Side-chain changes in a minibinder against a Bacillus transposase zinc-finger protein

Target sequence: MESLLSLLDPQIQYLSHEFMTNQVVFRAKTWFVTAICPYCGTESNKVHSKYHRVFQDIPISTFETIIHLELSKFFCLNIDCPYTTFSVPLSFIEPKARKTKRLEREILALSLDMSSINSAKRLNQQKIKISKSTICRLIKKRNYN

Starting binder sequence: NPIKEEITYLKAQISLMIEMLEKLLNSGDESEEVINVKIDIARSIIEKSRELREMIEALRRSQ

Backbone model:
């Protein structure tokens, strides 16, 4: 279990998982001891608060994979920084995204040869909940690069 | 290294699928829907086990 989450980021600590009717739900936290302010580059070891993100990862067999991740917000220790607090950027998921980058890549790989409507039907059958409009946005992002 | 990461990932997936299949087998639910889920999980275990063997062999050839 730890291995699935550590492959996303080695600083993610697995806490538990539970099987539900159509889902496997992981609970995890980060154990960052320190963090770098993304605005000024100053290191911080002072936690401000904790918050949660809920997002989807690659399904396991017939189950959606849902991750509940507890995260920390840090104080910026640089008095000259215009920001008092910051969140640690995560490499495996975009800000405010509800799907991991690896899941988005899988969605794109499965969608390239099909219409967006057919792709949405096929992906939902494979337990990847996604709408036609989200698939279109992912395809547009790929083409921009 | 990427091969070793994929092997680790496959082992974890197989372990989760085995755990879920065991829970369903122990639940006593004999509905057609649950029987089909058991079959789907069993097929997934077989498929991922074959992928795992292929990745282990690929690792051996790369060494």

The target was a Bacillus transposase IS204/IS1001/IS1096/IS1165 zinc-finger domain-containing protein, and the binder had 63 residues. The site combined target helix residues L4 and L7, strand residues H17, F19 and F26, and a loop running from I60 to F63. Binder helix 1 lay across this largely hydrophobic surface, while helix 2 met the loop at S61, T62 and F63. All structures and binding effects described here were computed, and only experiments could confirm them. Each candidate was built on, and compared with, the best design so far, called the template.

1. The first candidate combined L16E and M20L in helix 1. Binder L16 had nestled among target M1, L4, H17, F19, F26 and I60, and binder M20 against F19 and F63. When introduced into this binder, the pair impaired predicted binding and was dropped. The variant could not be placed reliably on the target. A charge in a hydrophobic hollow was a plausible cause, but the two mutations were not separated.

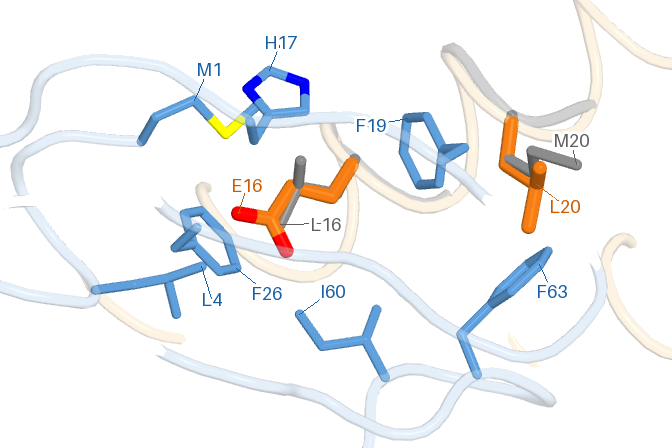
L16E and M20L are laid onto the earlier pose near target L4, F19, F26, I60 and F63, with old side chains gray, new ones orange and target residues blue. Only one of the repeated predictions is pictured each time, with dashes for its possible hydrogen bonds; some don't hold up in repeat predictions, and the text doesn't count them.

2. K23Y replaced a helix 1 lysine that rested against target F19. The variant's predicted affinity increased, and it became the template. Y23 kept the same partner, so the gain probably came from an aromatic ring suiting phenylalanine better than a flexible, charged chain did.

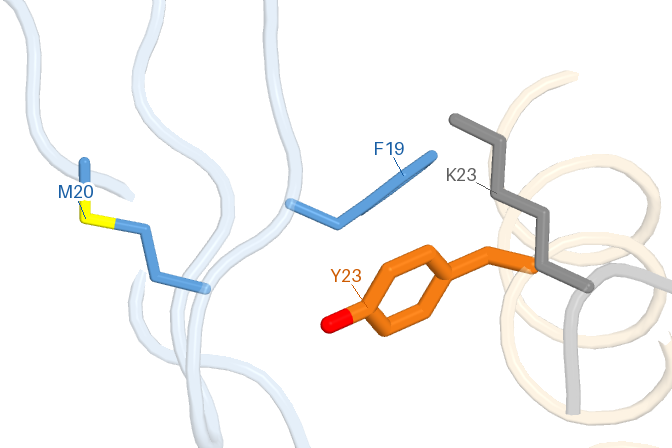
K23Y is shown with target F19 and M20.

3. I41R changed a helix 2 residue that only grazed target S61, T62 and F63. Here the mutation raised computed binding and was carried forward. R41 lay against T62 and F63, hydrogen bonding to T62 and to the backbone of T21 and T62. Binder Y23 also gained hydrogen bonds to the backbone of target M20 and T21. These additions apparently outweighed losses elsewhere, including the bond from binder S44 to target S61.

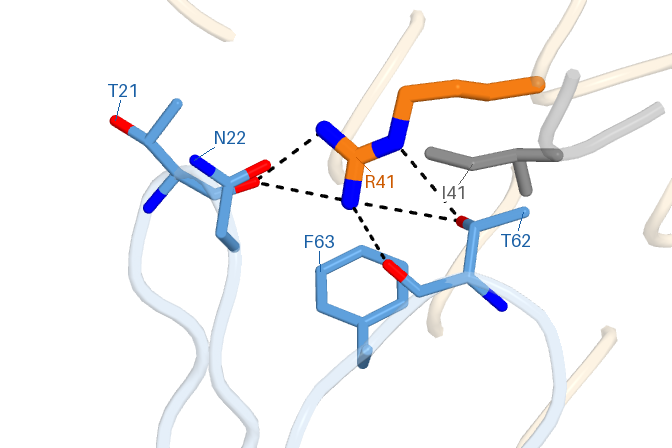
I41R is shown near target T21, N22, T62 and F63, with the old binder laid onto the new pose.

4. S44D altered a helix 2 serine that now only brushed target S61 and T62. According to the prediction, it made the binder no better or worse at holding the target, and the template kept S44. D44 hydrogen bonded to S61 and touched T62. The new bond may only have repaid the cost of taking water away from a carboxylate.

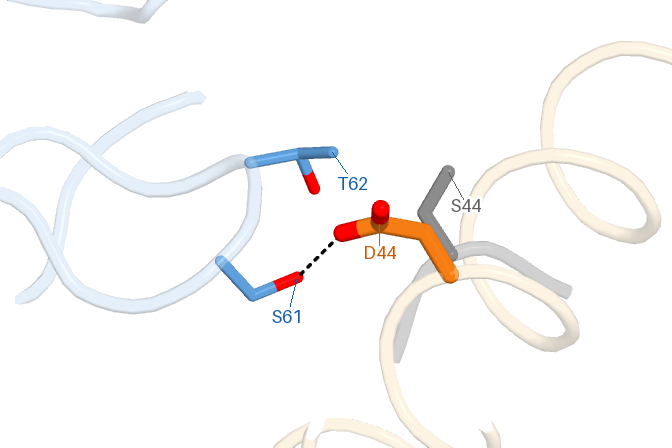
S44D is shown with target S61 and T62.

5. D40T changed a helix 2 residue with no lasting target contact. Engineered into the template, the mutation preserved modelled binding and was not adopted. T40 made no steady contact either, which probably explained the indifference.

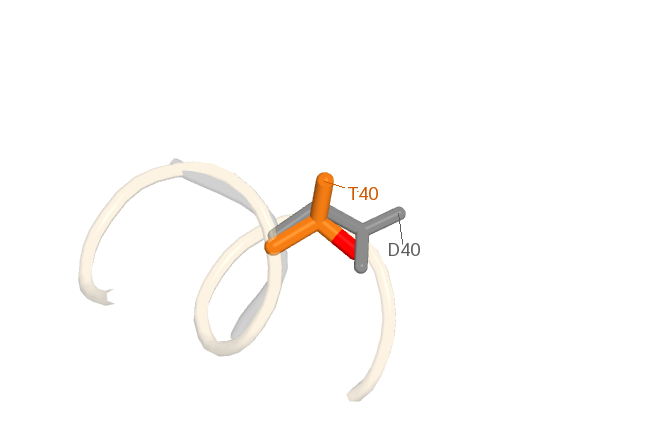
D40T is shown with no target residue close enough to be drawn.

6. L16I exchanged the helix 1 leucine, then touching target M1, H17, F19 and I60, for its isomer. In the prediction, this binder performed like the template, which stayed unchanged. I16 gained target L4 and F26 but lost H17. The hollow seemed to accept either shape of aliphatic side chain.

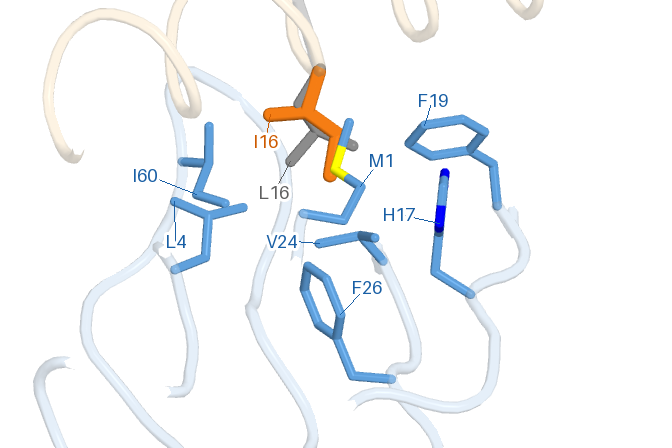
L16I is shown among target M1, L4, H17, F19, F26 and I60.

7. S15P and Y23M came together in helix 1. S15 had skimmed target M1, while Y23 had contacted target F19, M20, T21 and F63, with hydrogen bonds to the target backbone. Introduced into this binder, the pair severely impaired predicted binding and was discarded. No dependable binding arrangement emerged. Proline may have disrupted the helix, and methionine lacked the ring and hydroxyl of tyrosine, but their separate effects were unknown.

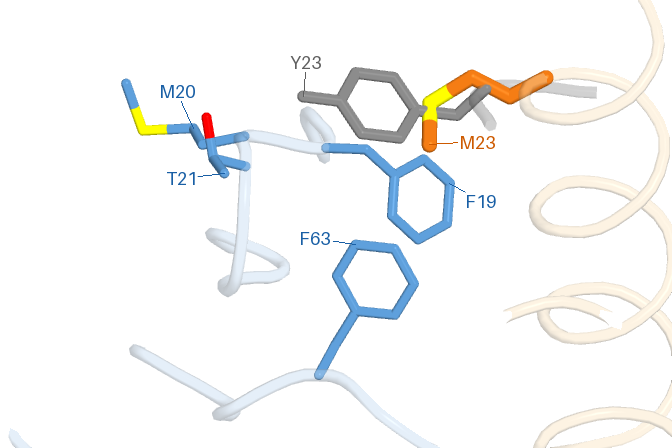
Y23M is shown with target F19, M20, T21 and F63.

8. L16I was next paired with R41N. L16 had touched target M1, H17, F19 and I60, and R41 had bonded to T21 and T62 while leaning on F63. The variant's computed affinity decreased, so the template stood. I16 still filled the hollow, but N41 merely touched T62, without hydrogen bonds. Since L16I alone had been neutral, the likely cause was that asparagine could not reach as far as arginine.

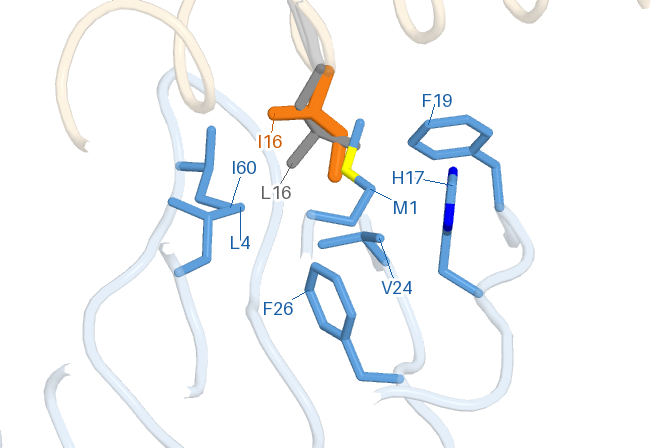
L16I is shown with target M1, L4, H17, F19, V24, F26 and I60.

9. This candidate combined Q13L in helix 1 with D40T in helix 2. Q13 had scarcely reached target L4, and D40 had no steady partner. Here the pair raised predicted binding, and both mutations entered the template. L13 settled against target L4 and I60, while T40 stayed unengaged. Because D40T alone had made no difference, the gain most likely came from leucine extending the hydrophobic interface.

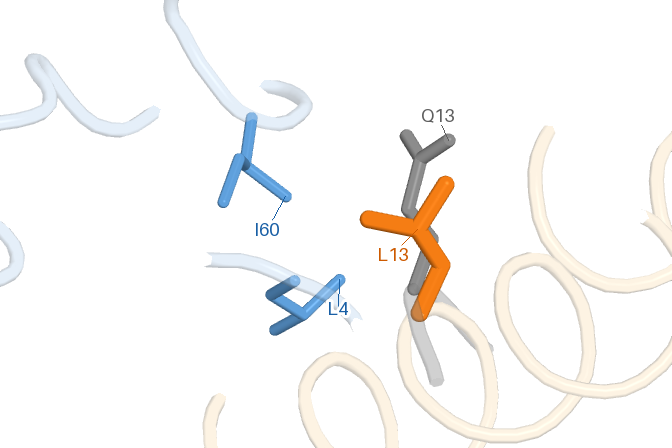
Q13L is shown with target L4 and I60.

10. V37Q, R41I and S44D all changed helix 2. V37 had lacked a stable contact, R41 had bonded to target T21 and T62, and S44 had brushed S61 and T62. According to the prediction, the trio made the binder better at holding the target, and this became the template. The pose shifted: Q37 hydrogen bonded to target N22 and T62, D44 bonded to S61, and T40 now met T62. I41 only grazed the loop, and binder Y23 lost target T21. Glutamine may have taken over the anchoring role of arginine, although no variant isolated its contribution.

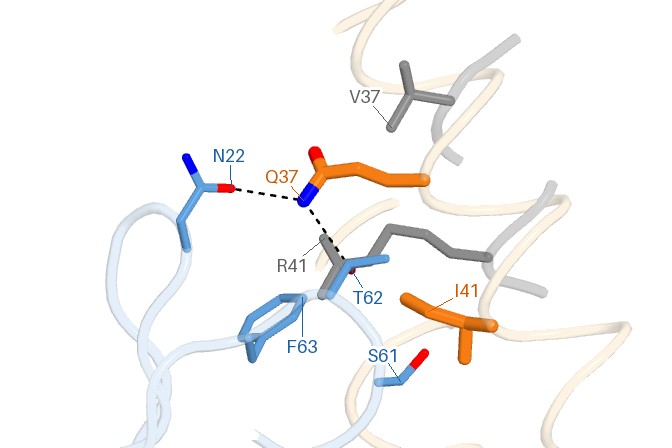
R41I and V37Q are shown near target N22, S61, T62 and F63, with the old binder laid onto the new pose.

11. M20A shortened the helix 1 methionine that lay among target F19, V24, I60 and F63. Engineered into the template, the mutation greatly loosened modelled binding and was rejected. A20 reached only F19 and F63, and binder Q37 lost its bonds to target N22 and T62. Alanine probably left a cavity that also unsettled the neighbouring polar contacts.

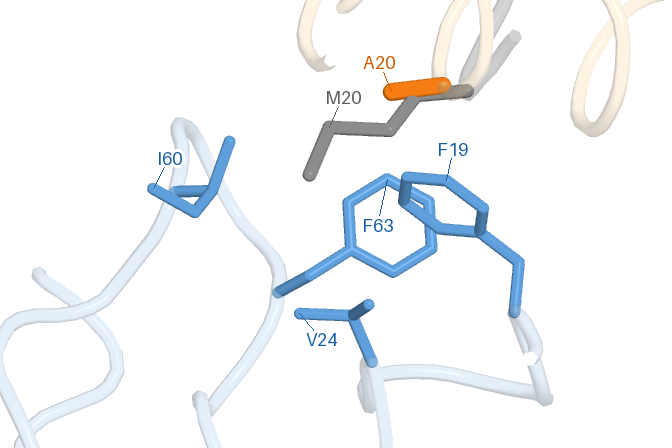
Binder M20A is shown with target F19, V24, I60 and F63.

12. Y9V replaced a helix 1 tyrosine lying against target L4 and L7. This binder was predicted to perform like the template, which kept Y9. V9 touched target S3 and L7, while binder L13 lost target L4. An aromatic ring appeared dispensable at this end of the interface.

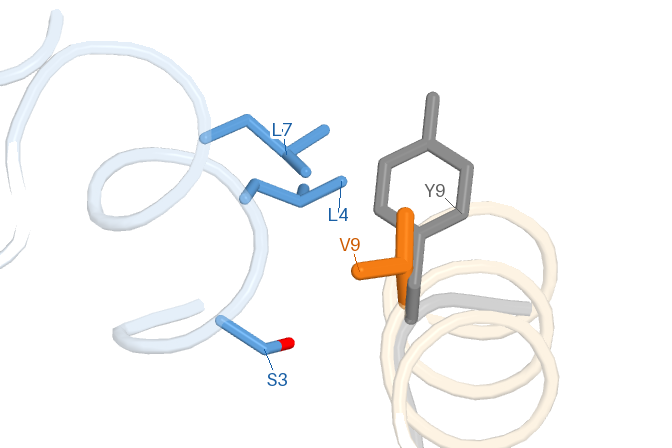
Y9V is shown with target S3, L4 and L7.

13. I41L changed the helix 2 isoleucine that lightly touched target S61, T62 and F63. When introduced, it had no appreciable effect on predicted binding and was not kept. L41 grazed S61 and F63, and binder Q37 lost its bond to T62. Neither isomer engaged the loop closely, which may explain why they were interchangeable.

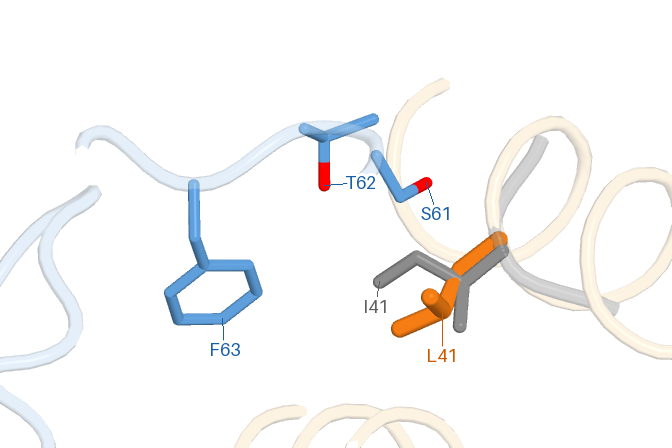
I41L is shown with target S61, T62 and F63.

14. L13Q and L24T in helix 1 were combined with D44I in helix 2. L13 had contacted target L4 and I60, L24 had rested on F63, and D44 had bonded to S61. The variant's predicted affinity fell sharply, and the template was retained. Q13 and T24 hardly reached L4 and F63, respectively, and I44 touched S61 without a hydrogen bond. Both lost packing and the lost bond could have contributed, in unknown shares.

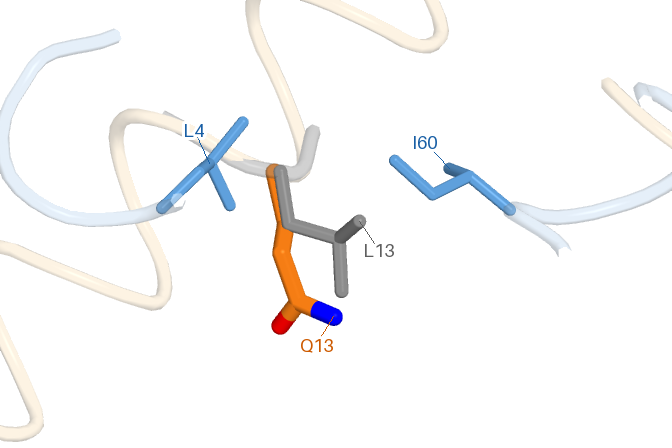
L13Q is shown with target L4 and I60.

15. E19F replaced the helix 1 glutamate that hydrogen bonded to target H17 and lay against target F19. Here the mutation greatly lowered computed binding and was dropped. The new ring touched target M1 and H17, but the hydrogen bond was gone, and binder L16 lost target H17 and F19, while L13 lost L4. The bulky ring probably disturbed nearby packing as well as removing a polar anchor.

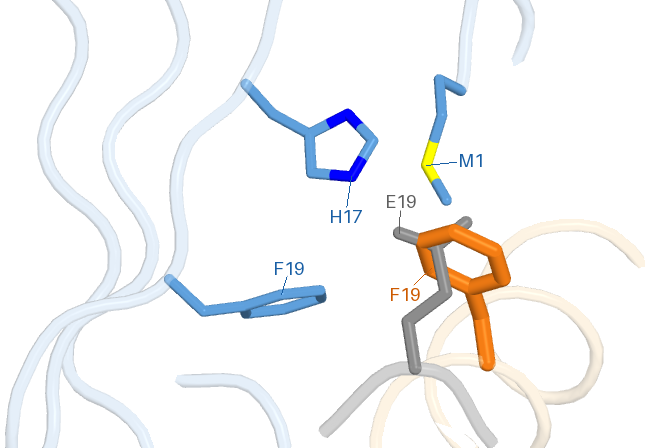
Binder E19F is shown with target M1, H17 and F19.

16. D44L replaced the helix 2 aspartate bonded to target S61. In the prediction, this binder underperformed the template, so D44 stayed. L44 touched S61 but could not hydrogen bond to it, suggesting that a small polar side chain suited this spot better than a hydrophobic one.

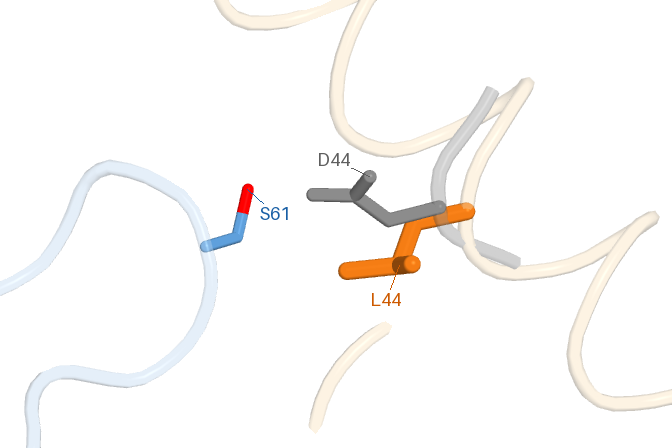
D44L is shown with target S61.

The best design overall was candidate 10, predicted to bind far better than the start. It carried Q13L, K23Y, V37Q, D40T and S44D, with position 41 back at isoleucine, and its interface was modelled with confidence.

Final binder sequence: NPIKEEITYLKALISLMIEMLEYLLNSGDESEEVINQKITIARDIIEKSRELREMIEALRRSQ

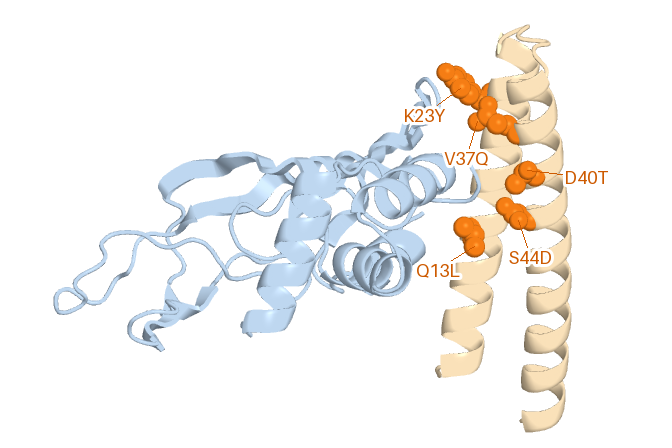
The whole final complex is shown with the target pale blue, the binder pale orange and the side chains that differ from the start as orange spheres.

Against this target, the predictions favored a hydrophobic face on binder helix 1: leucine at 13 against target L4 and I60, leucine or isoleucine at 16, and a long methionine at 20 among target F19, V24, I60 and F63, with L24 also meeting F63. Beside that face they favored tyrosine at 23 against target F19, and glutamate at 19 bonded to target H17.

On helix 2 they favored polar side chains able to hydrogen bond to the target loops, either arginine at 41 or, better, the combination of Q37, I41 and D44. Binder positions 9 and 40 tolerated the alternatives tried. The predictions argued against shrinking binder M20 to alanine, putting phenylalanine at 19 or placing leucine at 44. A charge at 16, proline at 15 and polar residues at 13 and 24 also looked unfavorable, though that evidence came from combined mutations.